Side-chain swaps in an antibody Fv directed at a mannose-specific EIIAB component

The target is the PTS system mannose-specific EIIAB component from Eubacteriales.

Target sequence, possibly a single domain: MIGVLITGHGSFATGMMSASKLIVGPRENYLGVDFLESDNVDTLSHKLRQAMESLGDQILVLVDLAGGSPFKTAVTLKNEFSNKKIEVVSGLNLPMLTSVLLGEKETMEEYVQDAMEMGAVGIKQFKKKPKPQPAAAEDGI

Starting heavy and light chains, each numbered sequentially: VH: QVQLVQSGAEVKKPGASVKVSCKASGYTLRLSRMHWVRQAPGQGLEWMGYIYQIFDYEKYNEKFKGKATMTSDTSASTAYMELSSLRSDDTAVYYCARREYKDGRYMYYWGQGTTVTVSS VL: DIVMTQSPSTLSASVGDRVTITCKASQSLIDSWAWYQQKPGKAPKLLISDKSKLRSGVPSRFSGSGSGTEFTLTISSLQPDDFATYFCQQLNVSTNTFGQGTKLEIK

Computed backbone of the complex, before any changes:
Amino acid sequence: MIGVLITGHGSFATGMMSASKLIVGPRENYLGVDFLESDNVDTLSHKLRQAMESLGDQILVLVDLAGGSPFKTAVTLKNEFSNKKIEVVSGLNLPMLTSVLLGEKETMEEYVQDAMEMGAVGIKQFKKKPKPQPAAAEDGI
Amino acid sequence: QVQLVQSGAEVKKPGASVKVSCKASGYTLRLSRMHWVRQAPGQGLEWMGYIYQIFDYEKYNEKFKGKATMTSDTSASTAYMELSSLRSDDTAVYYCARREYKDGRYMYYWGQGTTVTVSS
Amino acid sequence: DIVMTQSPSTLSASVGDRVTITCKASQSLIDSWAWYQQKPGKAPKLLISDKSKLRSGVPSRFSGSGSGTEFTLTISSLQPDDFATYFCQQLNVSTNTFGQGTKLEIK
């Protein structure tokens, strides 16, 4: 089972973990690291390193923003751990997180692709549906 | 113990539609992808797509877009697949299927199949 | 899209024979291959996952091997219960693709 690590600004990581537990329950190999107002890059790096050391040899890191310190720090640490397979994905939303935690996949490549797909399809604008149309003859392609 | 039980065989005329049901037990339907697979007489298996109810998301094999519609009713623990504007080449056995629980990547749980026959 | 081609499409053999069924993909893919057995009127049954892992309850005479674009199912000594149709599958991250099937018939 791959490790899942959330990090982001403020209580992003612990807030996302709280939400996911309501939807899918607890999960093993799953940690969050907040980048709090009291943190700097050095304290964040220390917290992330400790989390990565405890999450096994394959870790998917899910991050709020690509342009922030949590993302940059995670990428730096990915390069430090030559004995681990670490991938970093930004733009975490609850659909992305939920699908990652539900599994039905095995390889890191599958997890990254699922995260990116489900994060995107989970973004929806409410629209009223058109009235049902009568069934029409359809071309079988 | 996951079980998938499908609705009975259907005989239809061209131009009609059919809705096949798949009742799931032993797991929470909305938290897993439900796949549909077609097998025409004497032919191989064709993946049609899946429904992932928790995300209100369906993914279709391009061949079946506009032909198949996948839905579910979480309160009844039942997935549905509807075929519209039936043609004789829609005659097939239709299976619902699910991957092995959480850590599985292969279709391990299969419904018994629903035979749909389209004849003039 | 990825095309899966099984060979042979039909295989006639006798009880006790060693048989090999081959599946080829049109592109090199990740090592994620499975084999299914299907008897008439029944749903497919998963035999082998992850190229060579036998599923629980599958006899040891079944084996899978291969890499890249080519994967094989071998039955070392056919039994009467083995006469069925066999399908390969590879996993694509966006879709699932099955081979067209190999019917194994009694000679």
């Amino acid at each position: 089972m791959i490790g899942v690590l959330i990090t982001g600004h403020g209580s992003f990581a612990t807030g996302m973990m709280s939400a996911s537990k309501l939807i899918v329950g607890p999960r093993e190999n799953y940690l969050g690291v907040d980048f709090l107002e009291s943190d700097n890059v050095d304290t964040l790096s220390h917290k992330l390193r400790q989390a990565m050391e405890s999450l096994g040899d394959q870790i998917l890191v899910l991050v709020d923003l690509a342009g922030g310190s949590p993302f940059k720090t995670a990428v730096t640490l990915k390069n430090e751990f030559s004995n681990k397979k670490i991938e970093v994905v930004s733009g975490l939303n609850l659909p992305m997180l939920t699908s990652v935690l539900l599994g039905e996949k095995e390889t890191m490549e599958e997890y990254v692709q699922d995260a990116m797909e489900m994060g995107a399809v989970g973004i929806k604008q409410f629209k009223k549906k058109p009235k049902p149309q009568p069934a029409a003859a359809e071309d079988g392609i | 113990q996951v079980q998938l039980v499908q609705s009975g065989a259907e005989v239809k005329k061209p131009g009609a539609s059919v809705k096949v049901s798949c009742k799931a037990s032993g797991y929470t339907l909305r938290l897993s992808r439900m796949h549909w697979v077609r097998q025409a007489p004497g032919q191989g298996l064709e993946w049609m797509g899946y429904i992932y109810q928790i995300f209100d998301y369906e993914k279709y094999n391009e061949k079946f877009k506009g032909k198949a519609t996948m839905t579910s009713d979480t309160s009844a623990s039942t997935a549905y697949m509807e075929l519209s504007s039936l043609r004789s080449d829609d005659t097939a056995v239709y299976y619902c299927a699910r991957r092995e629980y959480k850590d599985g990547r292969y279709m391990y749980y299969w419904g018994q199949g629903t035979t749909v026959t389209v004849s003039s | 899209d990825i095309v899966m081609t099984q060979s042979p499409s039909t295989l006639s053999a006798s009880v006790g024979d060693r048989v090999t069924i081959t599946c080829k993909a049109s592109q090199s893919l990740i090592d994620s291959w499975a084999w299914y057995q299907q008897k008439p009127g029944k749903a497919p049954k998963l035999l082998i996952s992850d190229k060579s892992k036998l599923r629980s309850g599958v006899p040891s005479r079944f084996s899978g091997s291969g890499s890249g674009t080519e994967f094989t199912l071998t039955i070392s000594s056919l039994q009467p219960d083995d006469f069925a149709t066999y399908f390969c599958q590879q996993l694509n991250v966006s879709t699932n693709t099955f081979g067209q099937g190999t019917k194994l018939e009694i000679k």

Every structure and every change in binding described here is a computed prediction, and none has been measured.

The first round swaps heavy arginine 33 to histidine and heavy arginine 105 to lysine. Arg33 forms salt bridges with target Glu104 and Asp114, and Arg105 with target Glu106 and Glu110. The variant ranks far worse and cannot be placed reliably on the target. Lysine keeps its charge, so the shorter, mostly neutral histidine is the likelier cause.

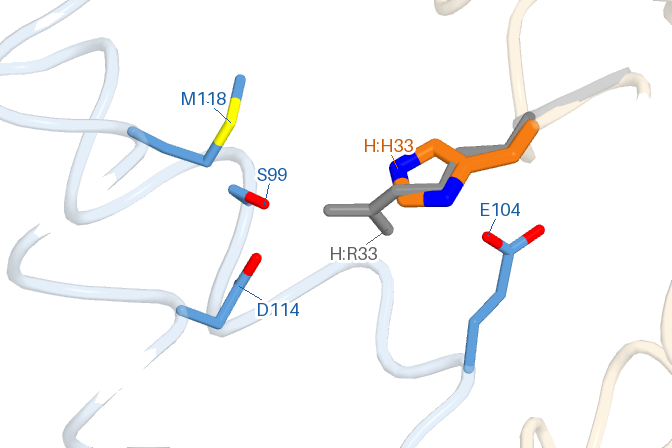
Heavy arginine 33 (old side chain, gray) to histidine (new, orange), overlaid on the earlier pose near target Glu104 and Asp114 (blue). The close-ups each come from a single predicted structure, whose polar contacts are dashed; the text follows the consensus of the predictions, so the two can differ.

Round two changes heavy serine 32 to arginine and heavy phenylalanine 55 to leucine. Ser32 hydrogen-bonds to target Glu104, while Phe55 rests against target Pro95, Thr98, Ser99 and Met118. Predicted binding is essentially unchanged, and neither swap is kept. In a shifted pose, Arg32 gains a salt bridge to Glu104, while Leu55 lets go of Thr98 and Ser99. Gain and loss may cancel.

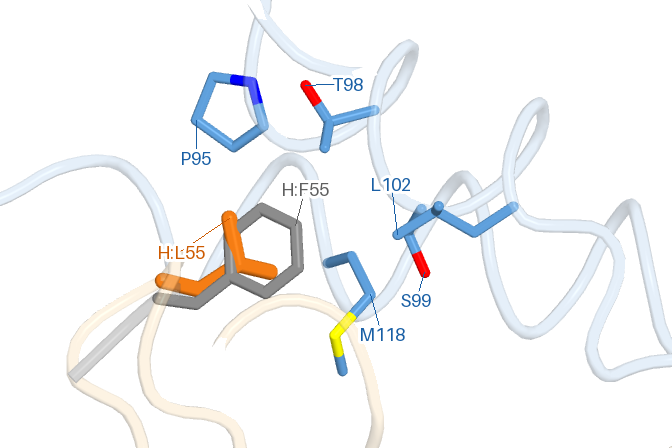
Heavy phenylalanine 55 to leucine, near target Pro95 and Met118.

Round three swaps heavy lysine 59 to arginine, heavy glycine 104 to leucine and light leucine 91 to isoleucine. Lys59 pairs with target Glu117, Gly104 grazes target Glu104 and Lys105, and Leu91 has no lasting contact. Predicted binding is greatly reduced, with no dependable pose. Leucine may crowd a loop that needs glycine's flexibility, although that swap is not tested alone.

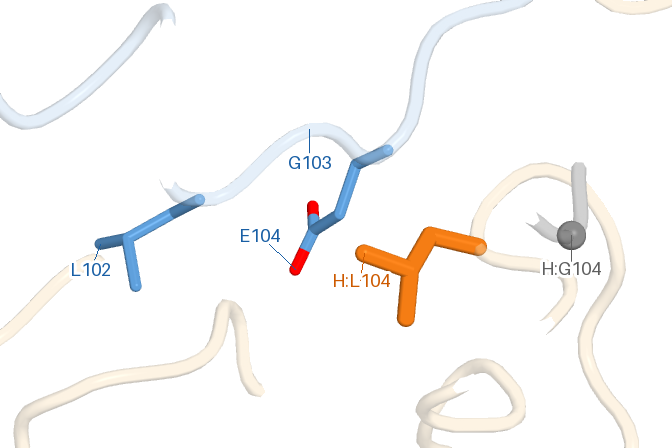
Heavy glycine 104 to leucine, beside target Leu102, Gly103 and Glu104.

Round four changes heavy serine 32 to histidine, aspartate 56 to tryptophan, lysine 102 to serine and aspartate 103 to valine. Ser32 bonds to target Glu104, Asp56 forms a salt bridge with target Lys124, and the others only brush the target. The design ranks lower. The pose moves, His32 retains the hydrogen bond, and Trp56 lies against Lys124 without pairing with its charge. That loss, along with heavy Phe55's lost backbone bond to Lys124, may explain the decline.

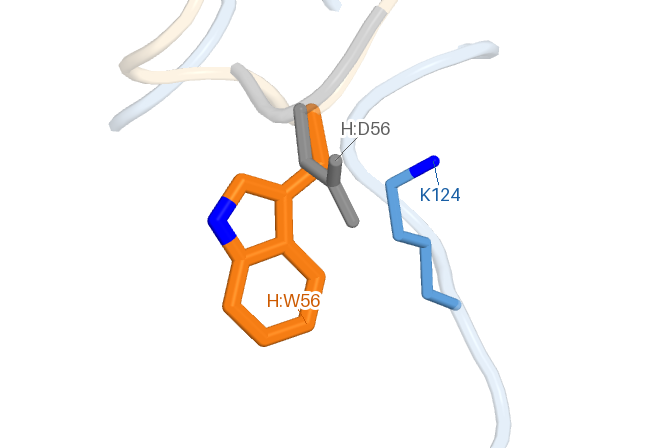
Heavy aspartate 56 to tryptophan, next to target Lys124.

In round five, the swaps are heavy tyrosine 52 to valine and heavy lysine 102 to isoleucine. Tyr52 hydrogen-bonds to target Ser99 and covers target Leu102 and Met118, whereas Lys102 is peripheral. The pair is predicted to be very harmful, and no clear pose emerges. Valine is probably too short to cover this hydrophobic patch.

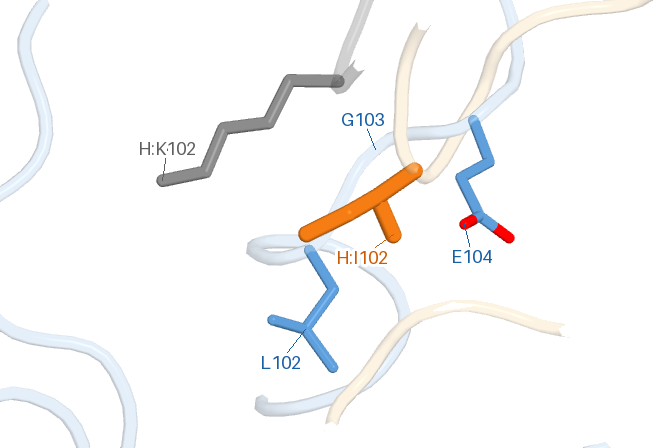
Heavy lysine 102 to isoleucine, overlaid on the earlier pose near target Leu102 and Glu104.

Round six swaps heavy arginine 33 to glycine, lysine 59 to arginine, arginine 99 to leucine and glycine 104 to leucine. Arg33 and Lys59 pair with target acids, Arg99 bonds to the backbone of target Glu104, and Gly104 skims that loop. The result ranks far lower and lacks a trustworthy pose. Removing two arginines that face an acidic surface plausibly contributes.

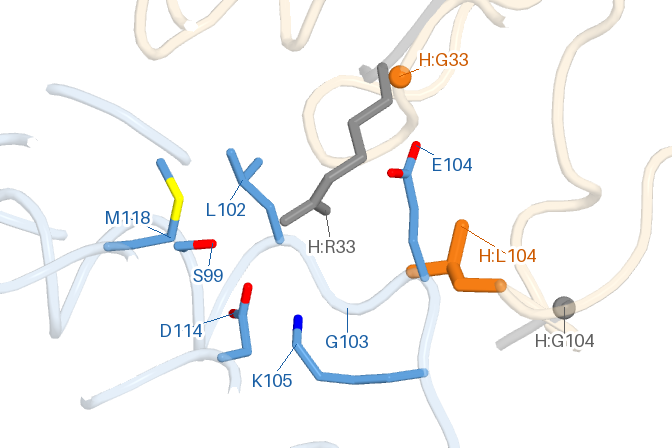
Heavy arginine 33 to glycine and glycine 104 to leucine, overlaid on the earlier pose near target Glu104 and Asp114.

Round seven changes heavy arginine 33 to leucine, at the bridges to target Glu104 and Asp114, and the peripheral heavy lysine 102 to valine. By the score, the variant is far inferior, and its placement is uncertain. Every Arg33 replacement tried accompanies a large drop, suggesting that hydrophobic bulk cannot stand in for its charge and reach.

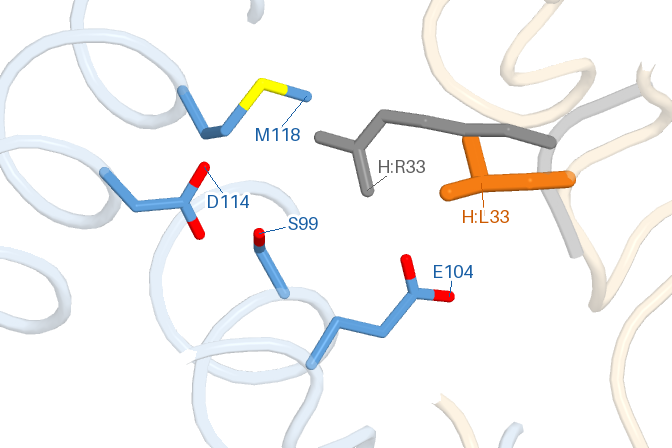
Heavy arginine 33 to leucine, near target Glu104 and Asp114.

Round eight combines heavy tyrosine 57 to histidine with heavy lysine 102 to isoleucine. Tyr57 bonds to target Glu117 and leans on target Met118 and Val121, while Lys102 makes only glancing contact. Predicted binding is reduced, with no reliable pose. Histidine may cover the nonpolar surface poorly, though Lys102 could also matter, since every variant lacking it ranks worse.

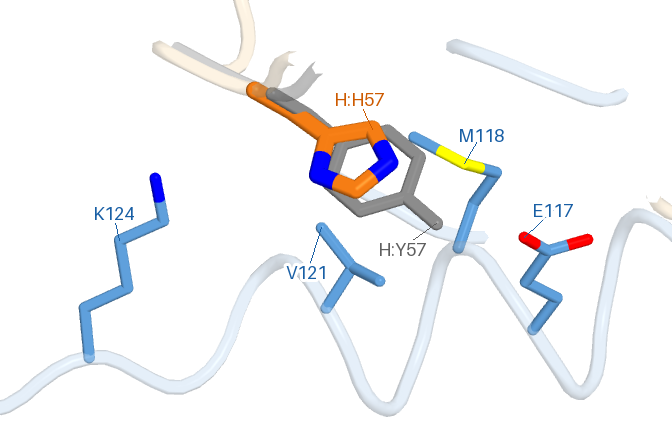
Heavy tyrosine 57 to histidine, near target Glu117, Met118 and Val121.

Round nine, still on the starting design, swaps heavy serine 32 to glycine and heavy tyrosine 101 to valine. Ser32 bonds to target Glu104, and Tyr101 has no stable partner. The variant ranks better and becomes the best design so far. Gly32 gives up the bond, but Val101 meets target Gly103, and heavy Arg33 and Arg99 settle against Glu104. Smaller side chains may allow a closer approach to this target loop.

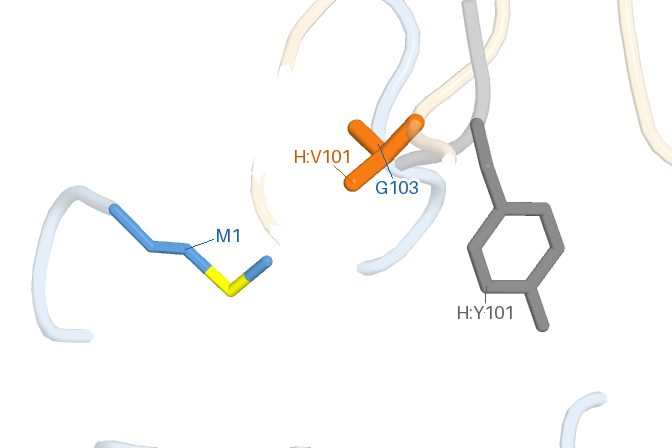
Heavy tyrosine 101 to valine, near target Met1 and Gly103.

Round ten changes heavy tyrosine 52 to phenylalanine, heavy tyrosine 106 to threonine and light lysine 51 to alanine. Tyr52 bonds to target Ser99, Tyr106 lies along target Lys105 and Glu106, and Lys51 has no persistent contact. The set is predicted to be harmful and is dropped. Phe52 loses Ser99, and Thr106 bonds to Glu106. Heavy Arg33 and Arg99 now sit near Lys105, so repulsion may contribute.

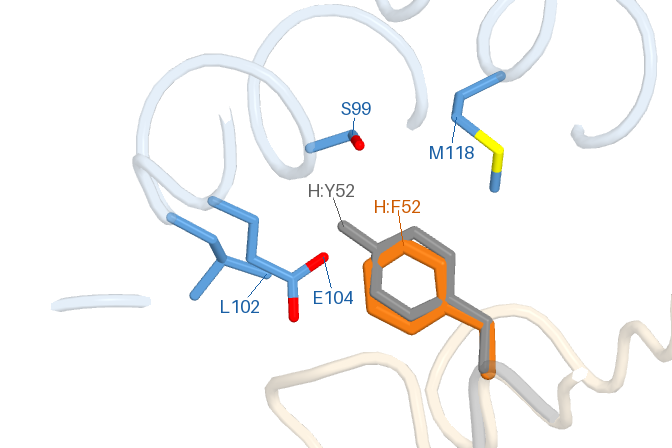
Heavy tyrosine 52 to phenylalanine, near target Ser99, Leu102 and Met118.

Round eleven swaps heavy glutamate 100 to threonine, heavy tyrosine 106 to threonine and light serine 32 to tyrosine. Tyr106 contacts target Lys105 and Glu106, while Glu100 and Ser32 scarcely reach target Gly103 and Thr107, respectively. Predicted binding is improved, and all three are carried forward. Light Tyr32 hydrogen-bonds to Glu106 and presses against target Glu110, and Thr106 stays on Glu106. The new tyrosine contacts may help, as may removing a negative charge near an acidic loop.

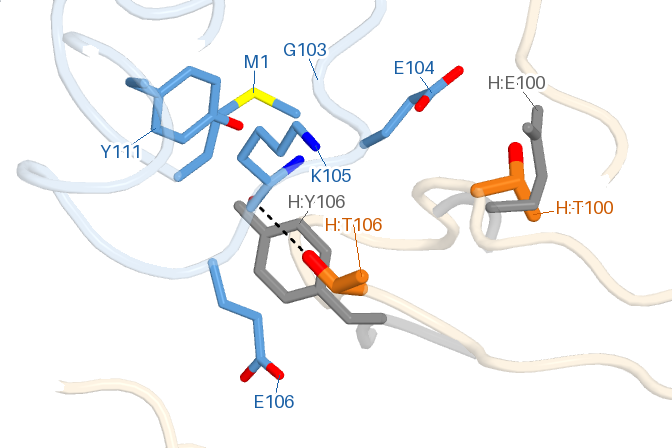
Heavy tyrosine 106 and glutamate 100, each to threonine, near target Gly103, Lys105 and Glu106.

Round twelve changes heavy tyrosine 52 to threonine, heavy tyrosine 57 to arginine, light isoleucine 30 to leucine and light valine 93 to glycine. On the target, Tyr52 covers Ser99, Leu102 and Met118, and the others touch Val121, Glu109 and Gln113, respectively. The design ranks far worse, without a credible pose. Losing both rings from the hydrophobic patch is a likely cause.

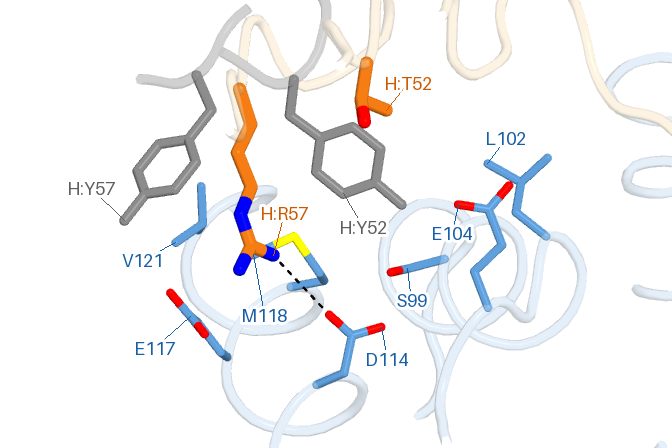
Heavy tyrosine 57 to arginine and tyrosine 52 to threonine, near target Leu102, Met118 and Val121.

Round thirteen swaps heavy valine 101 to glycine and light tyrosine 32 to phenylalanine. Val101 touches target Gly103, and Tyr32 bonds to target Glu106. This variant is inferior by the score and is set aside. Both new residues make only faint contact in a shifted pose, so the hydroxyl, the valine's bulk or both appear useful.

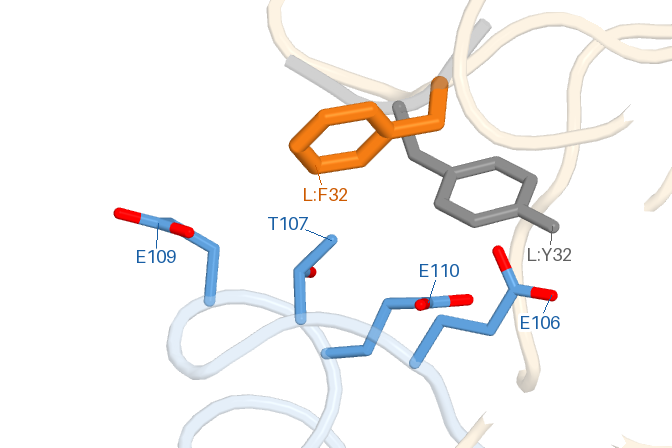
Light tyrosine 32 to phenylalanine, near target Glu106, Thr107 and Glu110.

Round fourteen changes heavy methionine 34 to leucine, tyrosine 52 to phenylalanine and phenylalanine 55 to leucine, with light threonine 95 to tyrosine. Tyr52 and Phe55 cover the patch around target Met118, and the other two lack regular contacts. The variant ranks higher, and all four swaps are kept. Phe52 and Leu55 remain on the patch as the pose shifts, heavy Ile54 reaches target Thr98, and heavy Arg98 gains a salt bridge to target Glu104. Repositioning may explain the gain, but no single swap can be credited. Phe52 and heavy Thr106 both appeared in round ten, so their value may depend on the accompanying swaps.

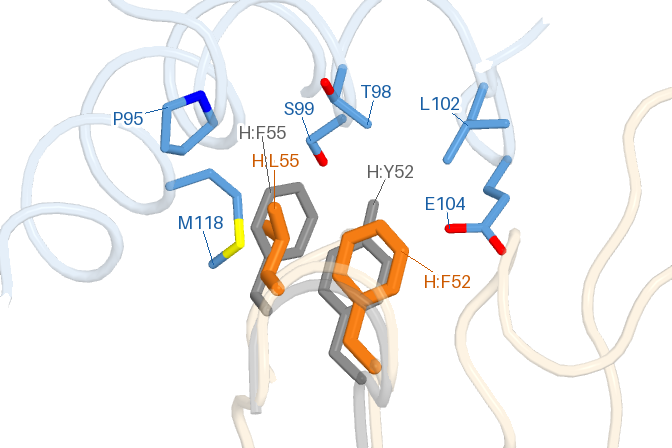
Heavy phenylalanine 55 to leucine and tyrosine 52 to phenylalanine, near target Pro95, Leu102 and Met118.

The best design overall combines rounds nine, eleven and fourteen and ranks far better than the start, with a confidently predicted interface: VH: QVQLVQSGAEVKKPGASVKVSCKASGYTLRLGRLHWVRQAPGQGLEWMGYIFQILDYEKYNEKFKGKATMTSDTSASTAYMELSSLRSDDTAVYYCARRTVKDGRTMYYWGQGTTVTVSS VL: DIVMTQSPSTLSASVGDRVTITCKASQSLIDYWAWYQQKPGKAPKLLISDKSKLRSGVPSRFSGSGSGTEFTLTISSLQPDDFATYFCQQLNVSYNTFGQGTKLEIK

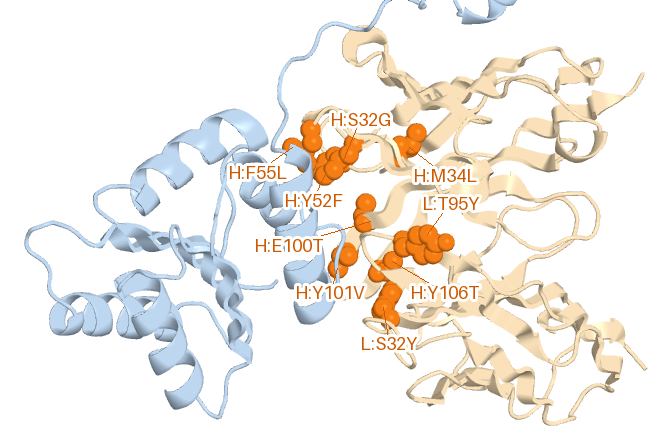
The final complex, with the target pale blue, the binder pale orange and the changed side chains as orange spheres.

The predictions favor positive side chains opposite the target's acids: heavy Arg33 at Glu104 and Asp114, heavy Arg98 at Glu104, heavy Arg99 at Glu110 and heavy Lys59 at Glu117. Heavy Asp56 complements target Lys124. Over the target's Pro95, Leu102, Met118 and Val121, they favor large aromatic rings at heavy 52 and 57 and phenylalanine or leucine at heavy 55, with the hydroxyl at 52 dispensable. Beside the target's acidic loop, they favor compact residues at heavy 32, 100, 101 and 106, and light Tyr32 bonding to target Glu106. They disfavor neutralizing heavy Arg33, shrinking the rings, placing leucine at heavy 104 or replacing heavy Lys102, although each preference is inferred from swaps made in combination.